Shaping a minibinder against an actinomycete tail terminator

The starting design was a helical minibinder of 72 residues, and it had no reliable modelled position on its target, the tail terminator from Actinomycetes. Every effect on binding described here came from a calculation on a computed structure, and nothing was measured in an experiment.

Target sequence: MTFLPDVVEGLARLLDEHGVGTYRPDGVYAASETAITDTVMPEAPDRAIVLTAYPIDESAALTDTVLAVQVRTRAGPDPREVAALDDAVFAALHASGRLTLGTARITLIYRFSAGSLGADANGRQERTSNYRVRANRPHPHLD

Starting design: SVAEIRRLVLENADKMTPEQAELVIDALFEFLGNPAVAFAISENLIDAMEENGSITEEEKERLERAVYKHFQ

Folding the sequences together gives this model.
Amino acid sequence: MTFLPDVVEGLARLLDEHGVGTYRPDGVYAASETAITDTVMPEAPDRAIVLTAYPIDESAALTDTVLAVQVRTRAGPDPREVAALDDAVFAALHASGRLTLGTARITLIYRFSAGSLGADANGRQERTSNYRVRANRPHPHLD
Amino acid sequence: SVAEIRRLVLENADKMTPEQAELVIDALFEFLGNPAVAFAISENLIDAMEENGSITEEEKERLERAVYKHFQ
Repeated sequence: MTFLPDVVEGLARLLDEHGVGTYRPDGVYAASETAITDTVMPEAPDRAIVLTAYPIDESAALTDTVLAVQVRTRAGPDPREVAALDDAVFAALHASGRLTLGTARITLIYRFSAGSLGADANGRQERTSNYRVRANRPHPHLD
Repeated sequence: SVAEIRRLVLENADKMTPEQAELVIDALFEFLGNPAVAFAISENLIDAMEENGSITEEEKERLERAVYKHFQ
């Protein structure tokens, strides 16, 4: 049993709840919105937060599930704008703990790496950050 | 710059074998000095190669493992 889908969707909804962006998994994003998406960087809008779960070293995961989530951010051509978006994500996620995200219980989230990717082909500035997420499933029969 | 490296890697995604891509991935992690940036560019390359049909599913998995070894 994996918690990856629950954790990614839960983080997307958490960012939405904190006003960092808008999560519309089945819909279309308005040009003025900051889109939160899973895995795929959208063509539009210009402002985006993309969450991608990936495996990490399994040697540390004896009793808990340990996940990593890459967060790519994009905004307009001014690098200060994407830096502010990345900071807002950090403020919402870093050192967060004791959260329940769907069926996953998060014990700790922290950022362990970050950097600028420069501009894309359309001049939009991007950053990448990586978070470790320690999570477990409290009870298999609780829905 | 990082943006120029990213652009060059992506412009050449359709001209690489999986073996060459693996060497590029290792070089990104060795020379960029920031594993988050090297990781993001490597994933962009793999995705571009998959999208343009240059790699099989097995080759994609091989390249993903080549990326993840840098985090062990």

Each mutant carried one edit and was compared with the parent, meaning the best design up to that point. The first edit changed arginine 6 to methionine, removing a positive charge from the binder's first helix. With the parent's placement uncertain, Arg6 had no assignable partners. The mutant was a poorer predicted binder. It too lacked a dependable pose, so no contact could account for the loss.

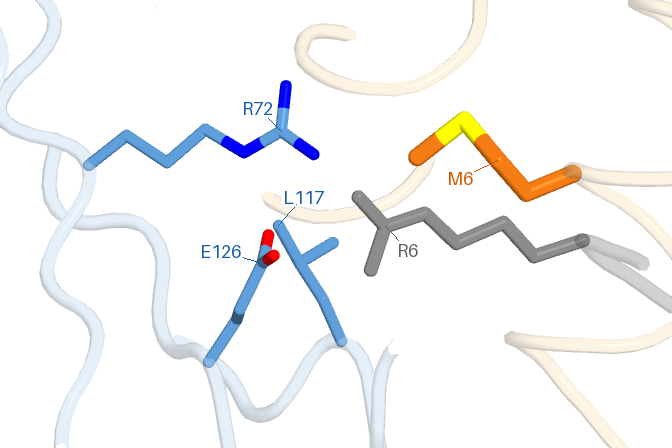
Arginine 6 to methionine near target Arg72, Leu117 and Glu126, with the old side chain in gray, the new one in orange and target residues in blue. These views use one predicted model apiece and draw its polar contacts as dashes; the text follows the consensus of the predictions, so the two can differ.

Threonine 17 to serine removed a methyl group from a binder loop residue with no known target contact. Predicted binding was essentially unchanged, and the pose remained unresolved. Both side chains are small and carry a hydroxyl, which may be why the swap mattered little. Thr17 stayed.

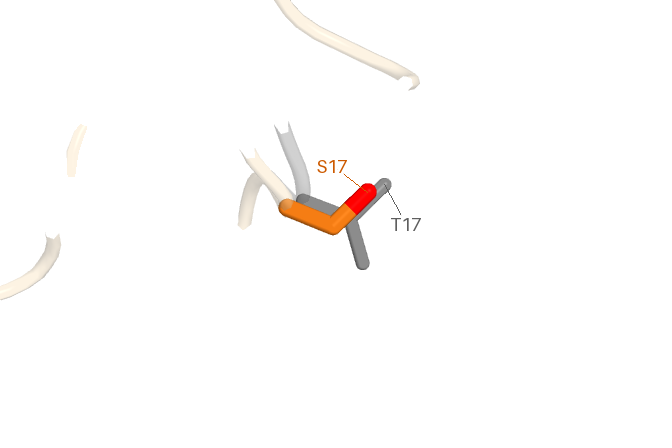
Threonine 17 to serine, with no target residue near enough to be drawn.

Alanine 36 to leucine put a much larger hydrophobic side chain into the binder's third helix, where the alanine's partners were still undefined. The edit was expected to hurt. The mutant found no settled position either, leaving the cause open.

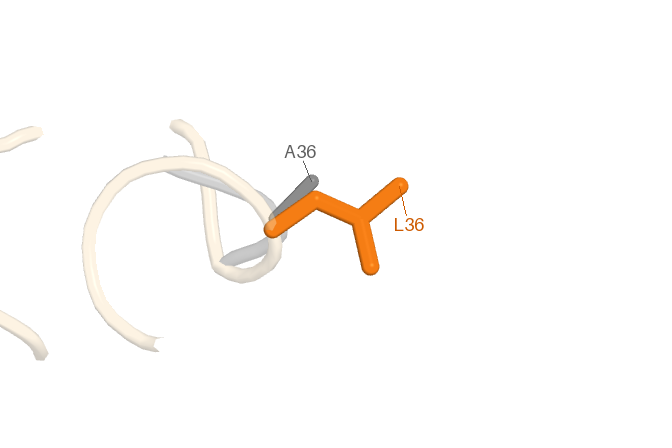
Alanine 36 to leucine, with the old binder laid onto the new pose and no target residue close enough to show.

Alanine 36 to valine tested a smaller, branched side chain at the same spot. The predicted effect was negative, again without a trustworthy pose. That both replacements did worse suggested limited room here, although no contacts were available to confirm it.

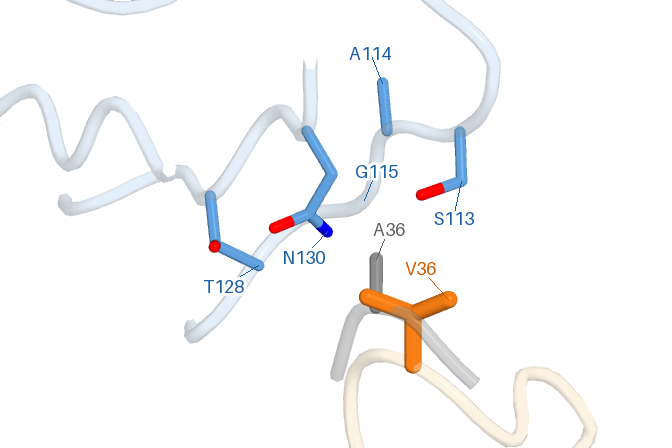
Alanine 36 to valine beside target Ser113, Ala114, Gly115, Thr128 and Asn130.

One residue along, valine 37 to tyrosine exchanged a compact side chain, its contacts likewise unknown, for a large aromatic one. This gave a poorer predicted binder. The ring may have been hard to accommodate, but the placement was too uncertain to tell, and the starting design remained the parent.

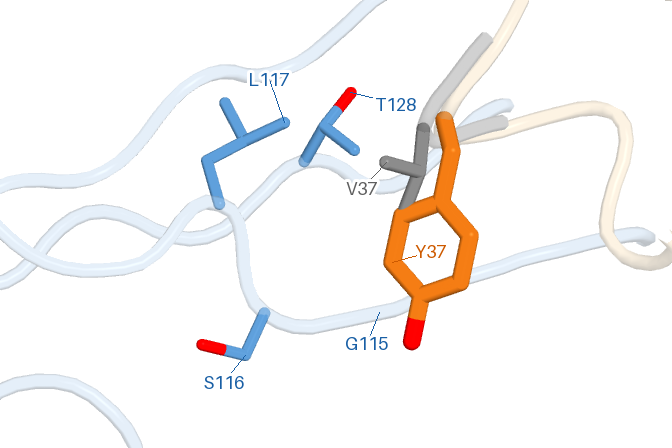
Valine 37 to tyrosine beside target Gly115, Ser116, Leu117 and Thr128.

Phenylalanine 71 to leucine altered the loop at the binder's C-terminus, where the phenylalanine had no established partner. The predicted effect was large and positive. The binder now took up a defined pose, with Leu71 packed against target Tyr54. A smaller, more pliable hydrophobic group probably fitted against that tyrosine more easily than a rigid ring did. This mutant became the parent.

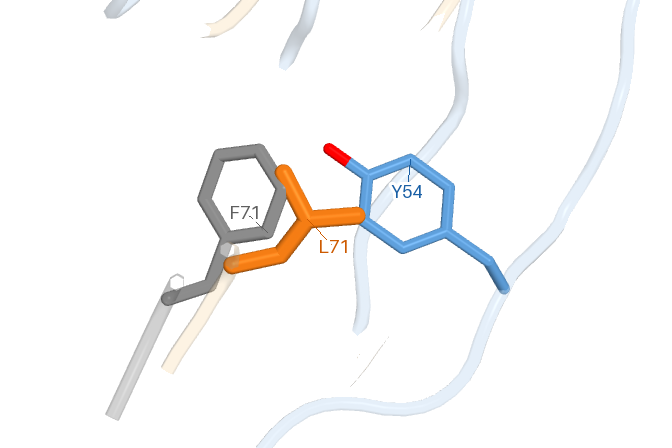
Phenylalanine 71 to leucine next to target Tyr54.

Phenylalanine 39 to leucine made the same substitution in the third helix, where the binder's ring lay against target Tyr54 and Gln70. Predicted binding hardly moved. Leucine kept both partners, while binder Ala36 gained a backbone hydrogen bond to target Ser113 and packing against target Thr128 and Ser129, to no net benefit. Hydrophobic bulk seemed to serve here with or without a ring. Phe39 was retained.

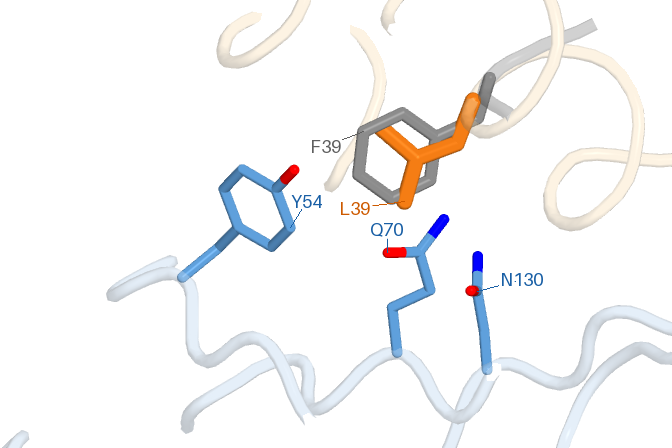
Phenylalanine 39 to leucine among target Tyr54, Gln70 and Asn130.

Glutamate 43 to alanine shortened a third-helix side chain that had been hydrogen bonded to target Gln70. The mutant was a far poorer predicted binder, and the complex lost its defined pose. Alanine can neither reach as far nor form side-chain hydrogen bonds, so a polar link from this position probably helped hold the binder in place.

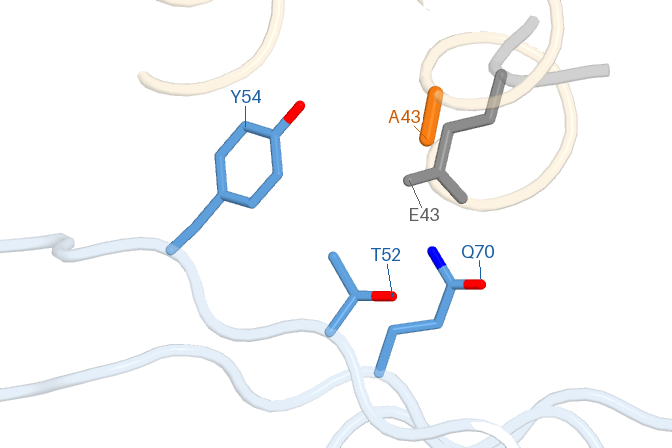
Glutamate 43 to alanine near target Thr52, Tyr54 and Gln70.

Asparagine 44 to aspartate added a negative charge to a neighbouring binder residue that only grazed target Arg72. This edit was expected to help. Asp44 formed a salt bridge with that arginine, as did binder Glu43, although binder Arg6 now also lay near its positive charge. Since aspartate and asparagine are almost the same shape, charge pairing was the likely source of the gain. The new parent carried Leu71 and Asp44.

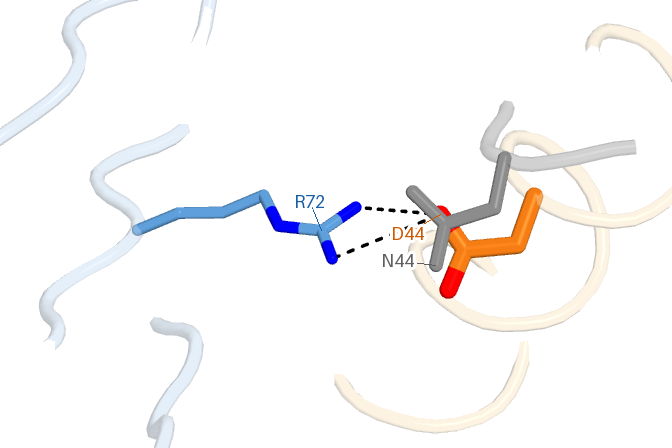
Asparagine 44 to aspartate next to target Arg72.

Tyrosine 68 to tryptophan enlarged a ring in the binder's fourth helix that rested on target Tyr54 and Pro55. The predicted effect was neutral. Tryptophan covered the same residues, suggesting that either aromatic face was broad enough for this patch. The parent kept Tyr68.

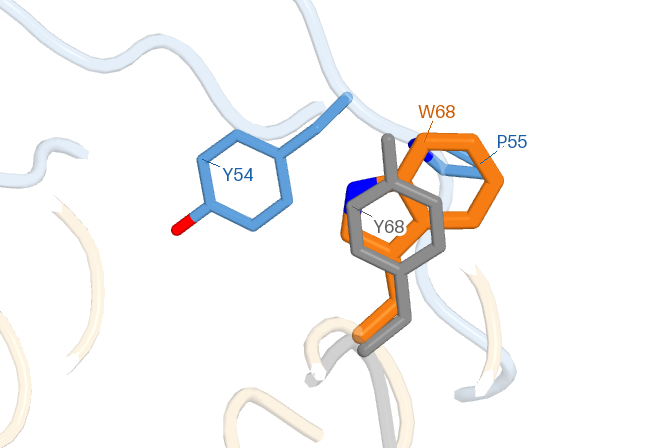
Tyrosine 68 to tryptophan against target Tyr54 and Pro55.

Glutamate 43 to methionine offered similar length without the charge, at a position that now had both the hydrogen bond to target Gln70 and the salt bridge to target Arg72. The edit was expected to hurt badly. Met43 packed on target Tyr54 instead, and binder Leu71 lost its contact with that ring. Binder Gln72 traded its hold on target Asp57 for a hydrogen bond to the backbone of target Ile56, and binder Phe39 reached target Asn130. Together with the alanine result, this implied that nonpolar packing could not replace hydrogen bonding at position 43.

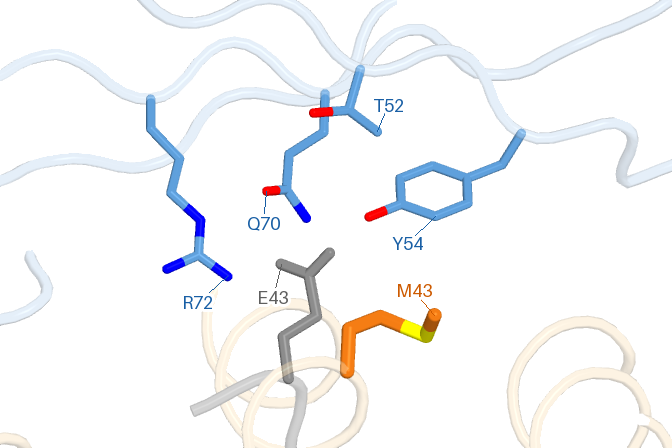
Glutamate 43 to methionine among target Thr52, Tyr54, Gln70 and Arg72.

Tyrosine 68 to valine swapped the ring lying on target Tyr54 and Pro55 for a short aliphatic group. The predicted effect was negative. Val68 made no lasting contact with the target. Binder Glu43 also lost its salt bridge, and binder Gln72 no longer packed on target Asp57. Valine was presumably too short to span a gap that tyrosine and tryptophan both bridged.

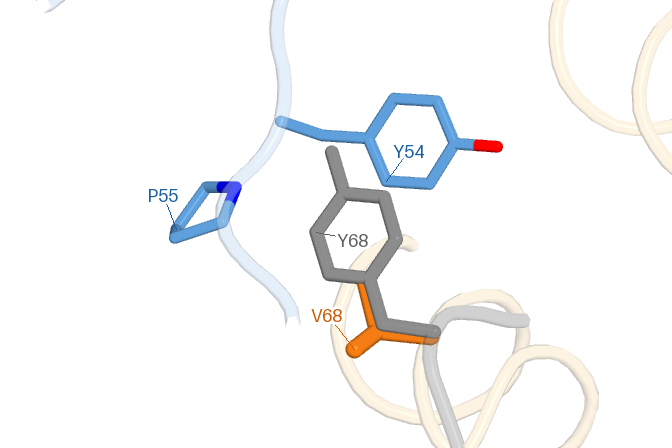
Tyrosine 68 to valine near target Tyr54 and Pro55.

Alanine 36 to valine was then tried in the current parent, where the alanine sat against Ser113 and Ala114 on a target strand. The mutant was a poorer predicted binder. Valine kept those contacts and added target Thr128 and Asn130, while binder Ala40 packed on target Arg72 and binder Asp44 came near the like charge of target Glu126. Extra bulk may have nudged the helix into a less favourable position, and valine also suits helices less well than alanine. A wider set of contacts did not mean a better design.

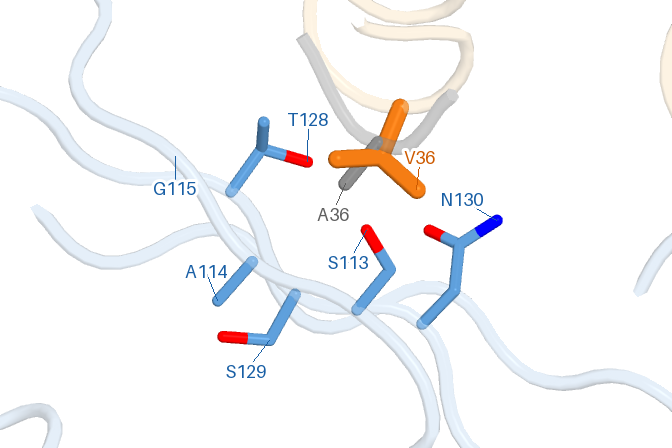
Alanine 36 to valine among target Ser113, Ala114, Gly115, Thr128, Ser129 and Asn130.

Aspartate 44 to lysine reversed the charge of a binder residue paired with target Arg72. Predicted binding suffered heavily. Lys44 found a salt bridge with target Glu126 but sat close to the positive Arg72, which lost its bridge to binder Glu43 as well. Binder Arg6 was no longer near that arginine, yet this relief did not compensate. The order of aspartate, then asparagine, then lysine suggested that complementing Arg72 mattered more here than complementing Glu126.

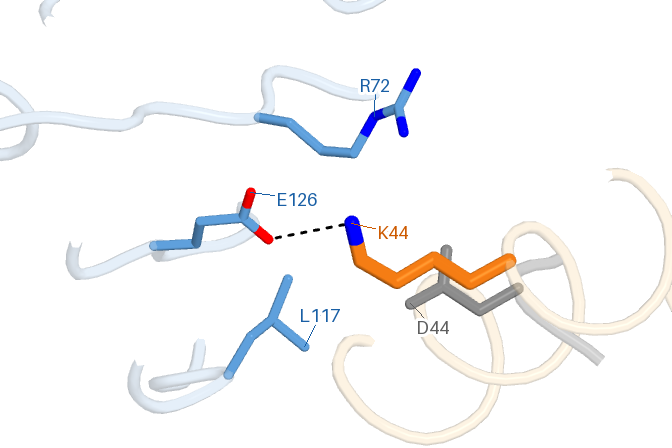
Aspartate 44 to lysine near target Arg72, Leu117 and Glu126.

Glutamate 43 to lysine made a similar reversal at the binder residue linked to target Gln70 and Arg72. The mutant was about as good a predicted binder as the parent. Lys43 gave up those partners, hydrogen bonded to the backbone of target Thr39 and packed on target Thr52, while binder Ala40 met target Arg72. Unlike alanine or methionine, lysine has a polar tip, and its alternative hydrogen bond may have offset the losses. A negative charge was apparently dispensable here, though the edit was not kept.

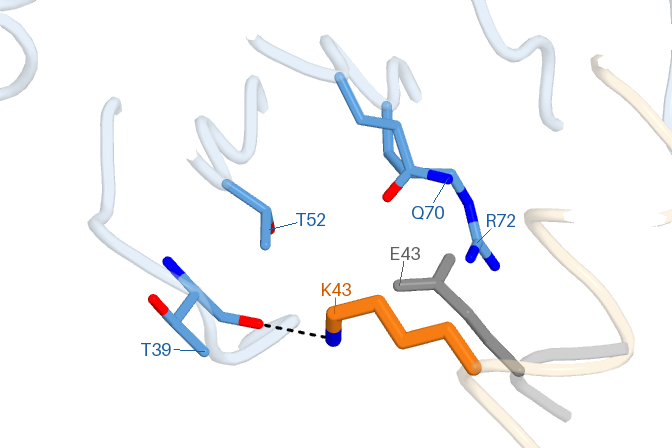
Glutamate 43 to lysine among target Thr39, Thr52, Gln70 and Arg72.

Glutamate 43 to glutamine put a neutral amide in place of the carboxylate that engaged target Gln70 and Arg72. The predicted effect was positive. Gln43 hydrogen bonded to both residues. An amide can donate as well as accept hydrogen bonds and costs less to withdraw from water than a charged group, which may have been an advantage with binder Asp44 already balancing the arginine. Gln43 joined Leu71 and Asp44 in the parent.

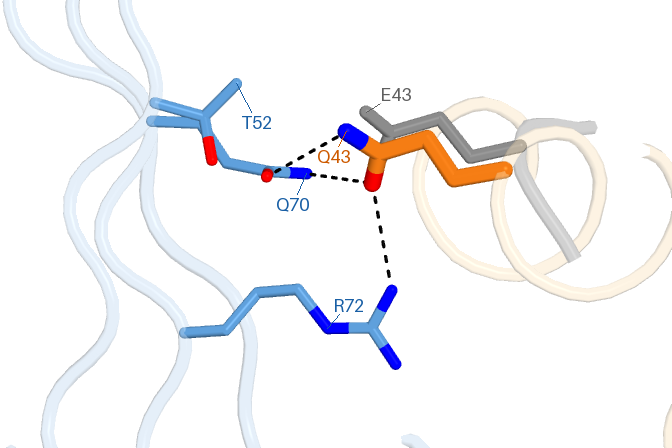
Glutamate 43 to glutamine among target Thr52, Gln70 and Arg72.

Leucine 71 to isoleucine moved the branch point of a binder residue that packed on target Tyr54 and hydrogen bonded through its backbone to target Arg132. The edit was expected to hurt. Ile71 still touched the tyrosine, but the backbone bond was gone, as was the bond from binder Gln43 to target Arg72. Branching next to the backbone may have restricted the loop. With phenylalanine also inferior, this position seemed to depend on shape as well as hydrophobicity, and Leu71 stayed.

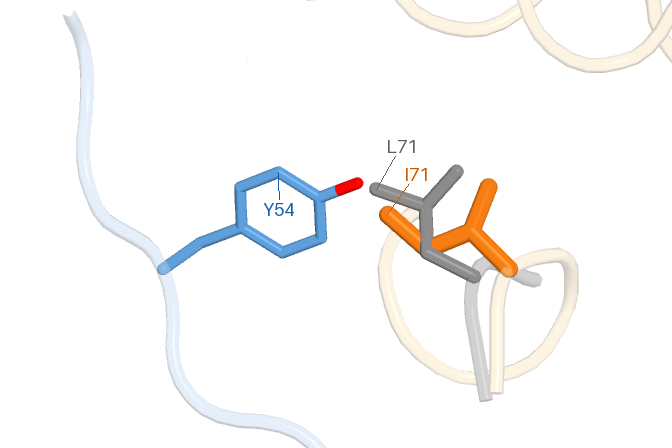
Leucine 71 to isoleucine next to target Tyr54.

The best design overall combined phenylalanine 71 to leucine, asparagine 44 to aspartate and glutamate 43 to glutamine. It was a far better predicted binder than the starting design and had a confidently modelled interface.

Final design: SVAEIRRLVLENADKMTPEQAELVIDALFEFLGNPAVAFAISQDLIDAMEENGSITEEEKERLERAVYKHLQ

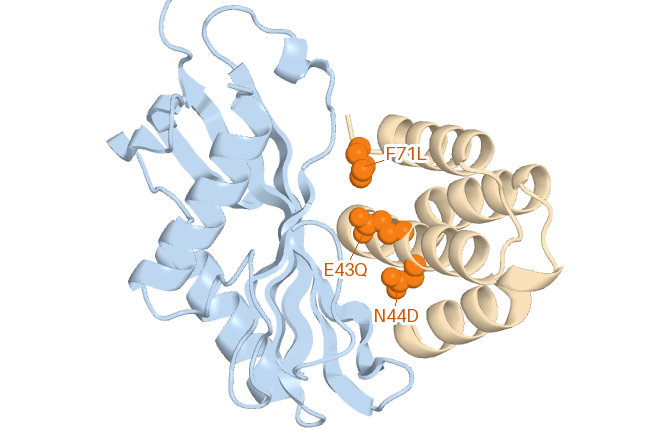
The whole final complex, with the target in pale blue, the binder in pale orange and the side chains that differ from the start as orange spheres.

On this target, the predictions favoured hydrophobic cover for Tyr54 and its neighbours, supplied by binder positions 39, 68 and 71. Phenylalanine or leucine served at 39, position 68 preferred a large aromatic ring, and 71 did best with leucine. Beside that patch, they favoured polar partners for target Gln70 and Arg72: a long hydrogen-bonding side chain at 43, with glutamine the best tried, and a negative charge at 44.

Along the target strand from Ser113 to Leu117, the predictions preferred the compact Ala36 and Val37 of the binder. Binder Arg6, which ended up paired with target Glu126 despite lying near target Arg72, also did better than methionine, although positions 6 and 37 were tested only before a pose emerged. Binder Val2, Asn34, Ala40 and Gln72 completed the interface but were never varied. The changes to avoid, by these predictions, were added bulk at 36 or 37, a nonpolar side chain at 43, a positive charge at 44, a short side chain at 68, and phenylalanine or isoleucine at 71.